Target, a DUF6881 domain-containing protein from Pseudomonadota: MSSYIYSKWHNSPENYPVEFYSELNNDRFETRKVEIFKDGSLGFASQKASSKTTKLGIAAVPPLNEIANQAEFDIKTITPQQFEAKWKEATEK

Starting nanobody: QLQLVESGGGLVQAGGSMRLSCAASRNTIDLFMGWHRQAPGKQRELVAIIIDGIAEYADSVKGRFTISRDNTKNTVYLQMNSLKVEDTAVYYCAAPDAGVFQAYWGQGTQVTVSS

This is the structural model for those sequences.
């Protein structure tokens, strides 16, 4: 069963992602990802295809309670529908 | 696991200079590295961040502070010039890792600027 998370990077530098939508498998590895940049453009990644600069992470995402209280990142769970809407936006031209 | 250790803080007169160092326990070439500071009773704020030789600064320190990185020593530096009393704070080294939505933090080093 997949999990879906949203993260925001508060101090993201120019030309780097500000927001992330991630689909995680049961072992908490990313299976799909959408990145949102400061100019509003989107990157995406999956095992089958990816946009130019976006890649799936190679490490498991820690449980949210272990990454809570970080000054650099906000993180929360989201619905599959919220993820799919962003995925469609990123992958459809 | 990544450990970060700051050094170089201390007491300095206003108008003076000071250099902070942040030693990392392993190679951080693919990570952002940065400096934050927290004055008593205030929220922690970003001071400078660097990746791939490109640096960004808070407006309050632009032109006075310079962040640099020595990848052969796994060390990041903060050169602070023209110091002001308002620069007094605990300075923290940080390495955000967006791949896992975490940041690694050092324990901090005190910088005190006297008038």
């Amino acid at each position: 069963m997949s999990s879906y998370i949203y993260s925001k990077w508060h101090n993201s530098p120019e030309n780097y992602p500000v927001e992330f939508y991630s689909e995680l498998n049961n072992d908490r590895f990313e299976t799909r990802k959408v990145e949102i940049f400061k100019d509003g453009s989107l990157g995406f990644a999956s095992q089958k295809a990816s946009s130019k600069t976006t890649k799936l992470g190679i490490a498991a995402v820690p449980p949210l309670n272990e990454i809570a209280n970080q000054a650099e990142f906000d993180i929360k769970t989201i619905t599959p529908q919220q993820f799919e809407a962003k995925w469609k936006e990123a992958t459809e031209k | 696991q990544l450990q970060l250790v700051e050094s170089g803080g201390g007491l300095v007169q206003a108008g003076g200079s000071m250099r902070l160092s942040c030693a990392a326990s392993r190679n951080t070439i693919d990570l952002f590295m940065g400096w934050h500071r927290q004055a008593p009773g205030k929220q922690r704020e970003l001071v400078a961040i660097i990746i791939d030789g490109i640096a960004e600064y808070a407006d309050s320190v632009k032109g006075r502070f310079t962040i640099s990185r020595d990848n052969t020593k796994n060390t990041v530096y903060l050169q602070m010039n023209s110091l002001k009393v308002e620069d007094t704070a605990v300075y923290y080294c940080a390495a955000p890792d967006a791949g896992v939505f975490q940041a690694y933090w050092g324990q901090g080093t005190q910088v005190t600027v006297s008038s």

The target's site centres on a largely hydrophobic sheet carrying Ile5, Trp9, Phe20, Phe73 and Ile75. Around it lie loops bearing Pro13, Tyr16, Pro62 and Gln70, and a helix bearing Ile67.

All structures and binding effects here are predictions; none is measured. Numbering is sequential along each chain, not an antibody scheme. Mutated residues are the binder's, and their contacts are the target's. Each design is made from, and compared with, the baseline, the best design so far.

## Design 1

Problem: In CDR3, Val100 grazes target Ala59, Ala60 and Pro62, and Ala103's backbone hydrogen-bonds to Gln70. What do Val100Met and Ala103His do?

Solution: The predicted effect is strongly negative. No reliable pose emerges, perhaps because one or both larger side chains crowd the loops.

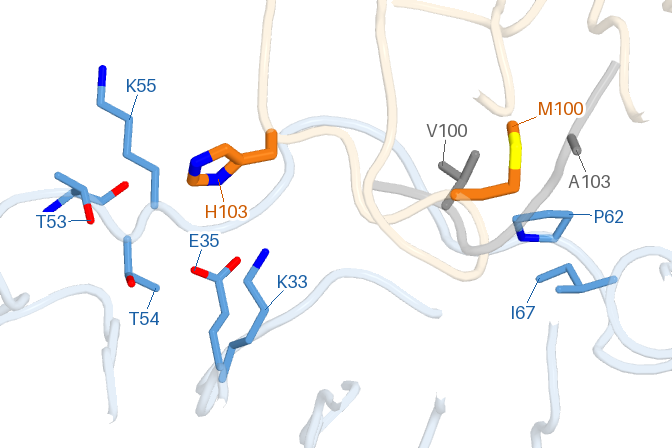
Val100Met and Ala103His near target Pro62 and Ile67, with old side chains gray, new ones orange and target residues blue. Here and below, any dashes link polar atoms that lie close in one sampled model; only those that persist from model to model count as bonds in the text.

## Design 2

Problem: Val100 brushes the target's Pro62 loop, while Gln102 rests against Pro62, Ile67 and Gln70. How do Val100Ile and Gln102Arg fare?

Solution: They are predicted to be beneficial and enter the baseline. Ile100 packs against Ala59 and Pro62, and Arg102 keeps Ile67. Isoleucine's extra carbon may improve the fit, but neither mutation is tested alone.

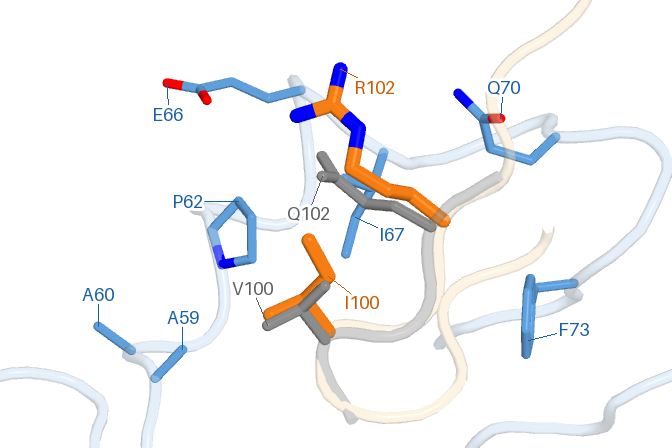
Val100Ile and Gln102Arg near target Ala59, Pro62 and Ile67.

## Design 3

Problem: In CDR3, Pro96 touches target Trp9, Glu72 and Phe73, and Phe101 sits among Ile5, Ser7, Phe20, Val61, Phe73 and Ile75. What follows from Pro96Tyr with Phe101Leu?

Solution: The pair is predicted to be highly deleterious, leaving the pose uncertain. Tyrosine may crowd the sheet, or leucine may underfill the ring's space.

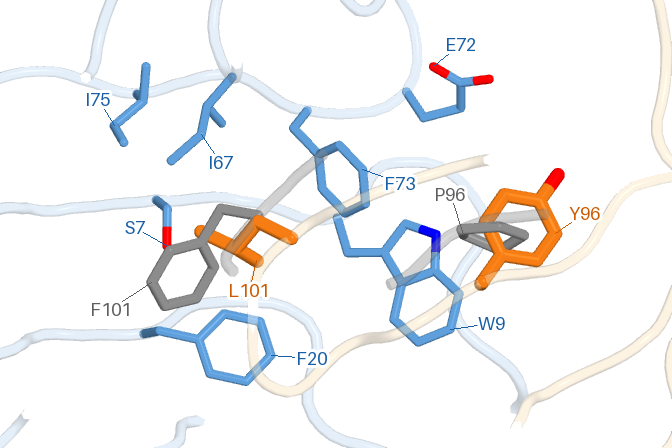
Pro96Tyr and Phe101Leu near target Trp9, Phe20 and Phe73.

## Design 4

Problem: Phe101 occupies that same patch around target Phe20 and Phe73. What does Phe101Glu do alone?

Solution: Its predicted effect is sharply negative, with no dependable complex. Burying a charge in place of an aromatic ring probably costs both hydration and packing.

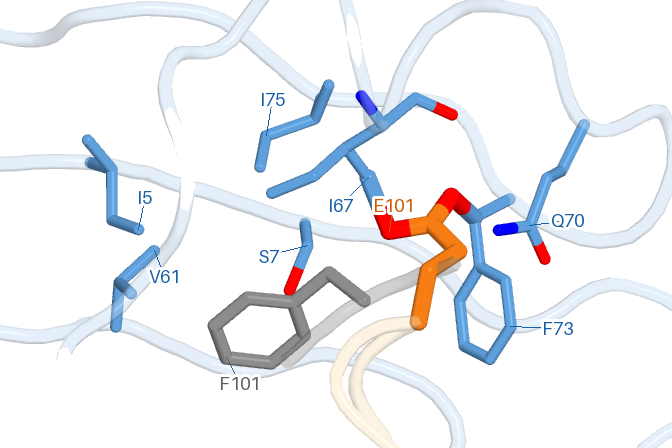
Phe101Glu near target Ile5, Val61 and Phe73.

## Design 5

Problem: Asp97 in CDR3 only skims target Phe73. How does Asp97Trp compare?

Solution: It is predicted to be very deleterious, and the binder cannot be placed reliably. So slight a contact does not explain this; aspartate may support CDR3's shape.

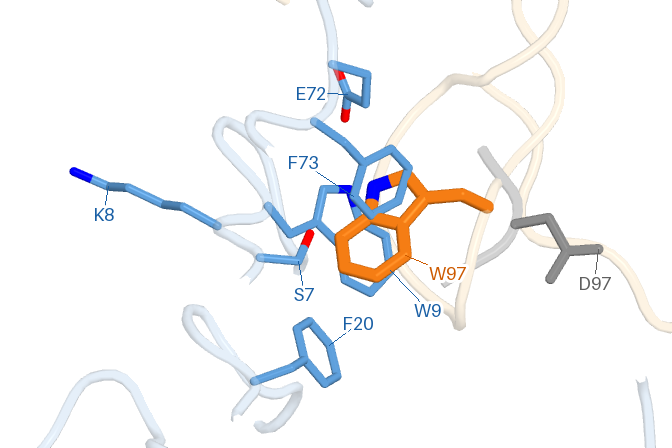
Asp97Trp, overlaid on the baseline pose, near target Trp9 and Phe73.

## Design 6

Problem: Phe32 in CDR1 contacts target Trp9, Pro13 and Tyr16, and Ala98 in CDR3 meets Trp9, Phe20 and Phe73. What about Phe32Met with Ala98Phe?

Solution: The predicted effect is negative. Met32 keeps only Tyr16, while Phe98 adds Pro17 and a backbone hydrogen bond to Lys33. The pose shifts: binder His36 reaches target Pro13 and Tyr16, but binder Leu46, Ile51 and Glu56 lose contacts. Bulk at 98 may displace the nanobody.

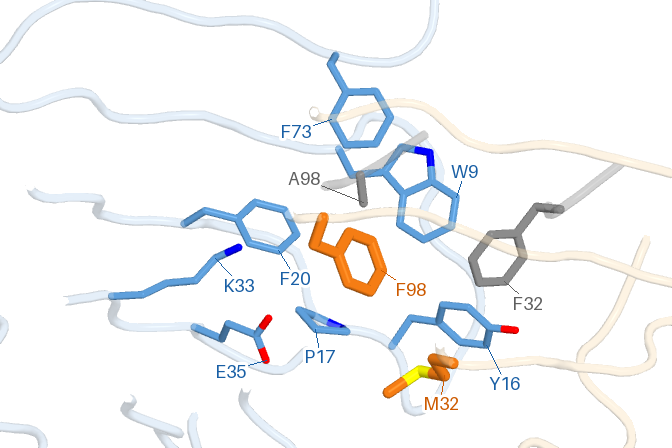
Phe32Met and Ala98Phe near target Trp9, Tyr16 and Phe20.

## Design 7

Problem: Phe32 lies against target Trp9, Pro13 and Tyr16, and Ile49 in CDR2 also meets Pro13. What do Phe32Ile and Ile49Leu do?

Solution: Together they are predicted to be beneficial, and both carry forward. Each keeps its partners, and binder Ile51 now reaches Pro13, suggesting a snugger nonpolar cluster around that target proline.

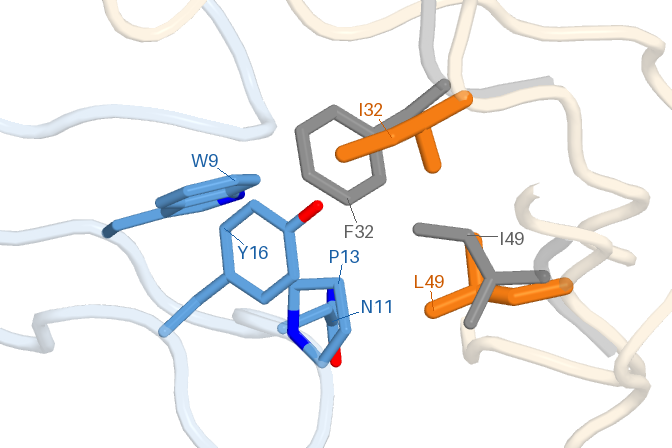
Phe32Ile and Ile49Leu near target Trp9, Pro13 and Tyr16.

## Design 8

Problem: Leu49 and Glu56 in CDR2 touch target Pro13, and Glu56 hydrogen-bonds to Glu14's backbone. How do Leu49Thr and Glu56His fare?

Solution: A large negative effect is predicted, without a trustworthy pose. Reduced packing, a lost hydrogen bond or both could be responsible.

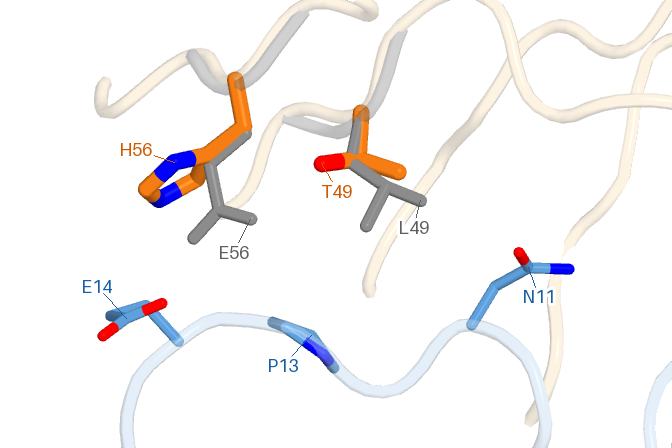
Leu49Thr and Glu56His, overlaid on the baseline pose, near target Pro13 and Glu14.

## Design 9

Problem: Ala98 faces target Trp9, Phe20 and Phe73. What does Ala98Leu do?

Solution: It is predicted to be strongly deleterious. Leu98 keeps these partners and adds a backbone hydrogen bond to Lys33. Binder Phe101 and Arg102 gain contacts, but Ile32, Leu46 and Pro96 lose some, so leucine probably acts as a wedge.

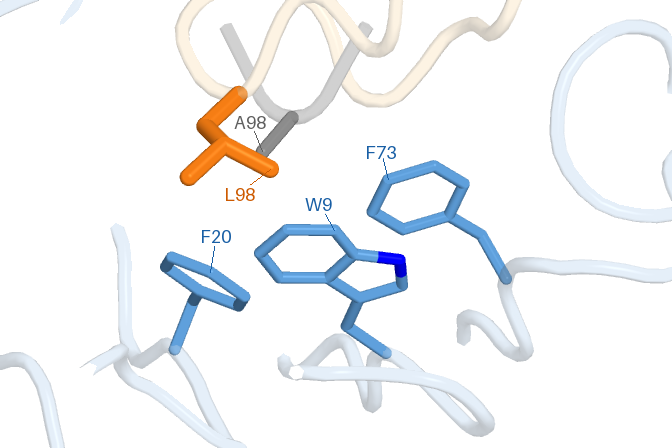
Ala98Leu near target Trp9, Phe20 and Phe73.

## Design 10

Problem: Pro96 rests on target Trp9 and Phe73. What follows from Pro96Ile?

Solution: The predicted effect is heavily negative. Ile96 keeps only Trp9. Binder Ala98 loses target Phe73, and binder Phe101 trades Ile5 for Ile67, although binder Trp105 gains a hydrogen bond to Glu72. Proline's rigid ring likely keeps CDR3 seated.

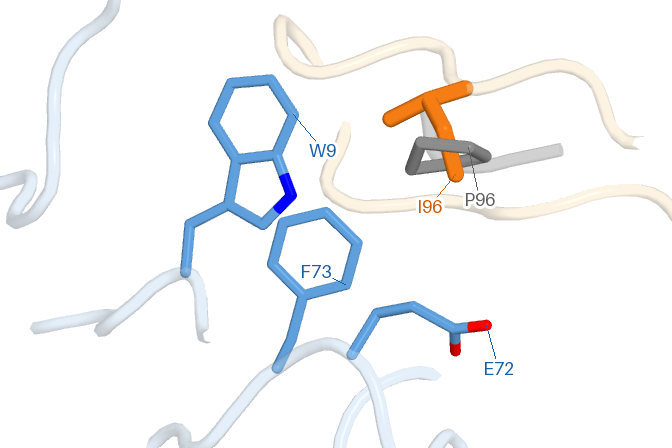
Pro96Ile near target Trp9, Glu72 and Phe73.

## Design 11

Problem: Ile32 contacts target Trp9, Pro13 and Tyr16. What does the reversal Ile32Phe do with Leu49 retained?

Solution: It is predicted to be highly deleterious. Phe32 has the same partners, and only binder Ile51's contact with Pro13 disappears, which hardly explains so large an effect. The ring may fit poorly alongside binder Leu49.

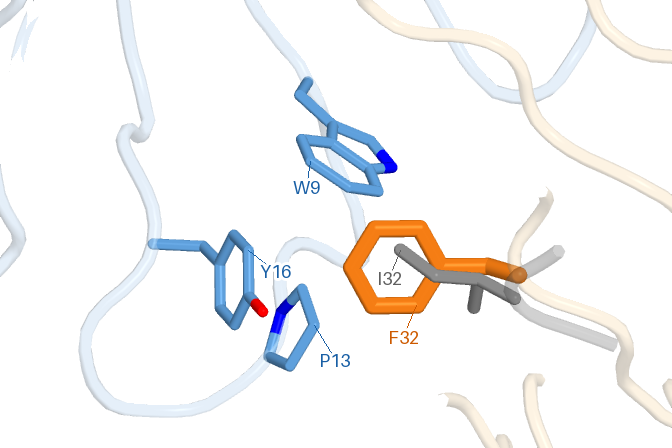
Ile32Phe near target Trp9, Pro13 and Tyr16.

## Design 12

Problem: Ile100 touches target Pro62, and Ala103 touches Glu72. How do Ile100Val and Ala103Ser compare?

Solution: Their predicted effect is negative. Val100 keeps Pro62, and Ser103 exchanges Glu72 packing for a backbone hydrogen bond to Gln70. Binder Glu56 also nears target Glu14, so charge repulsion may add to thinner packing.

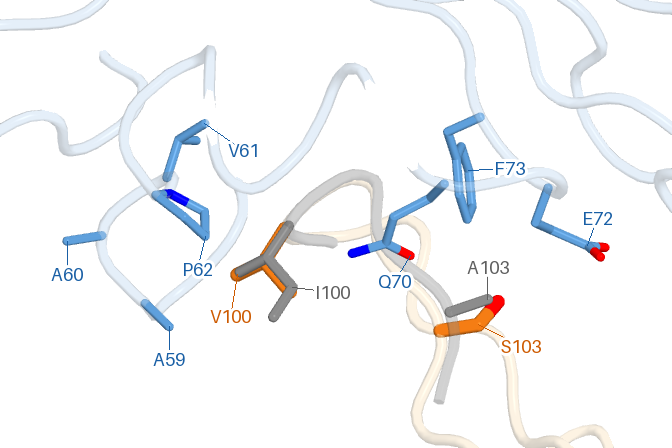
Ile100Val and Ala103Ser near target Pro62, Gln70 and Glu72.

## Design 13

Problem: Ile32 meets target Trp9, Pro13 and Tyr16, while Pro96 meets Trp9 and Phe73. What about Ile32Lys with Pro96Trp?

Solution: The combination is predicted to be severely deleterious and yields no convincing pose. Either charge or bulk beside target Trp9 could be the cause.

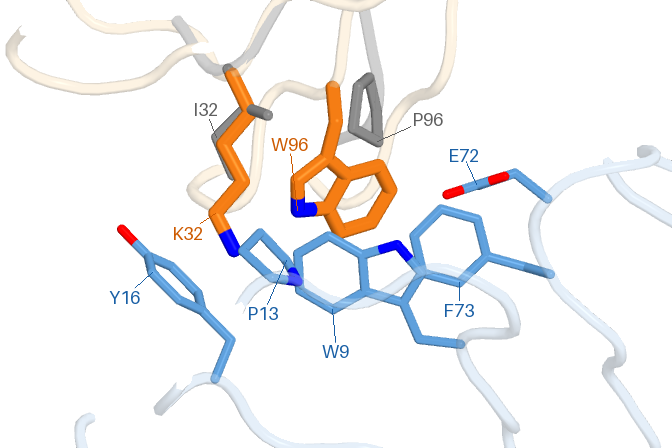
Ile32Lys and Pro96Trp, overlaid on the baseline pose, near target Trp9, Tyr16 and Phe73.

## Design 14

Problem: Pro96 lies against target Trp9 and Phe73. How does Pro96Leu fare?

Solution: The predicted effect is strongly negative, with the pose unresolved. As with isoleucine, hydrophobicity apparently cannot replace proline's compact, constrained shape.

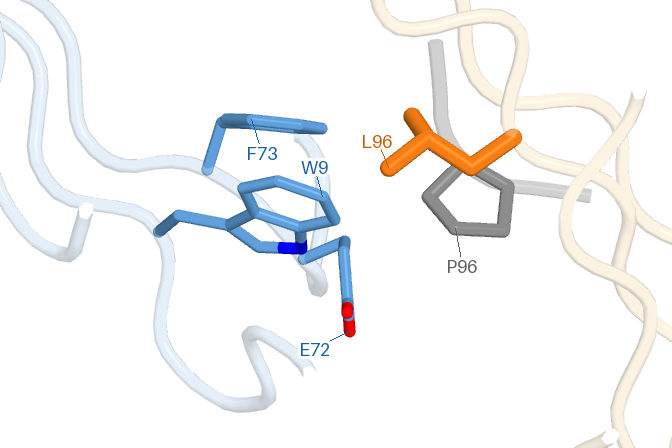
Pro96Leu, overlaid on the baseline pose, near target Trp9 and Phe73.

## Design 15

Problem: Ile32 touches target Trp9, Pro13 and Tyr16, and Ala98 touches Trp9, Phe20 and Phe73. What do Ile32Trp and Ala98Ser do?

Solution: They are predicted to be very deleterious, and no clear placement results. Tryptophan may be too large, or serine too polar for these rings.

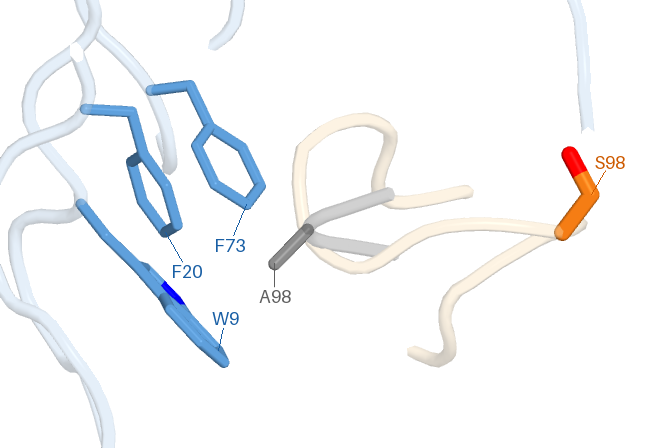
Ala98Ser, overlaid on the baseline pose, near target Trp9, Phe20 and Phe73.

## Design 16

Problem: In CDR2, Leu49 contacts target Pro13, and Ile51 contacts Pro13 and Tyr16. What follows from Leu49Lys with Ile51Val?

Solution: A large negative effect is predicted, with no reliable complex. Adding a charge while trimming a side chain plausibly disrupts this nonpolar cluster.

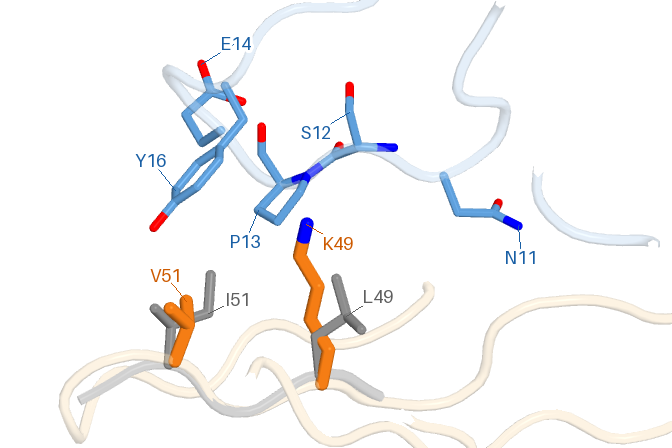
Leu49Lys and Ile51Val, overlaid on the baseline pose, near target Pro13 and Tyr16.

## Design 17

Problem: Pro96 and Ala98 share target Trp9 and Phe73, and Ala98 also meets Phe20. How do Pro96Trp and Ala98Phe fare?

Solution: They are predicted to be strongly deleterious, leaving the arrangement in doubt. The sheet probably leaves too little room for the added rings.

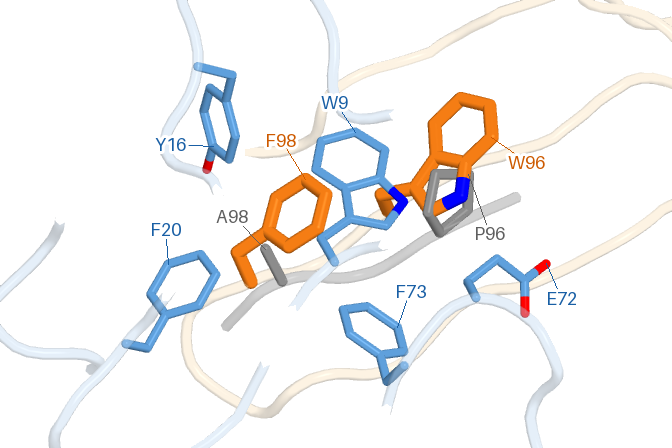
Pro96Trp and Ala98Phe near target Trp9, Phe20 and Phe73.

## Design 18

Problem: Gly99 in CDR3 lightly brushes target Val61. What does Gly99Glu do?

Solution: The predicted effect is positive, and the mutation joins the baseline. Glu99 lies against Gly57 and hydrogen-bonds to Ile58's backbone. The added side chain likely reaches a polar group that glycine cannot.

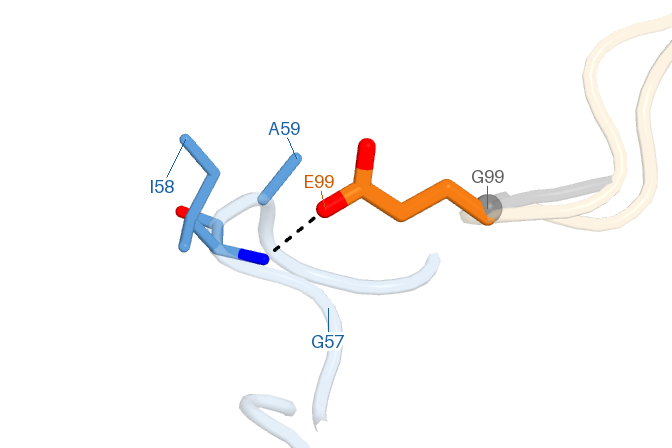
Gly99Glu near target Gly57, Ile58 and Ala59.

## The best design

Design 18 is best overall, carrying Phe32Ile, Ile49Leu, Gly99Glu, Val100Ile and Gln102Arg. Their combined predicted effect against the start is strongly positive, and the interface is modelled with confidence.

Final sequence: QLQLVESGGGLVQAGGSMRLSCAASRNTIDLIMGWHRQAPGKQRELVALIIDGIAEYADSVKGRFTISRDNTKNTVYLQMNSLKVEDTAVYYCAAPDAEIFRAYWGQGTQVTVSS

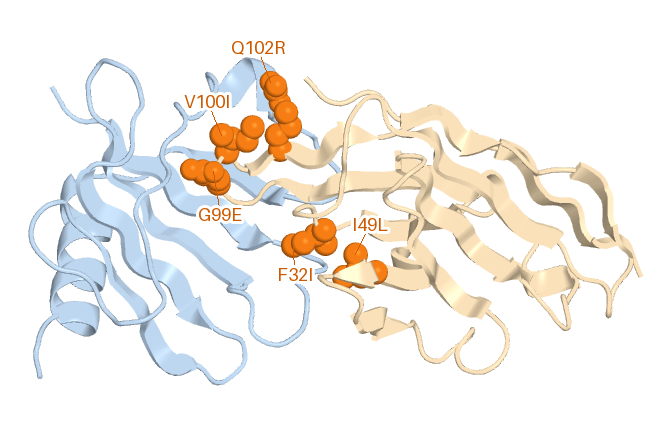
The final complex, with the target pale blue, the binder pale orange and side chains that differ from the start as orange spheres.

## What the target wants

On the target's sheet, the predictions favor binder Pro96 for rigidity, Ala98 for its small size and Phe101 for its aromatic ring. Around target Pro13 and Tyr16, they favor the binder's aliphatic Ile32, Leu49 and Ile51, with Glu56 bonding to the target backbone.

At the rim, they favor binder Glu99 for its hydrogen bond, Ile100 against target Pro62, a small Ala103, and Arg102, which forms a salt bridge with target Glu66 in the final model. The preferences at 49, 51, 56, 100, 102 and 103 rest only on paired mutations.

The predictions argue against replacing binder Pro96, enlarging Ala98, charging position 101, or placing tryptophan at 97 or an aromatic ring at 32. They favor a close nonpolar fit at the centre, with charged side chains kept to the edges.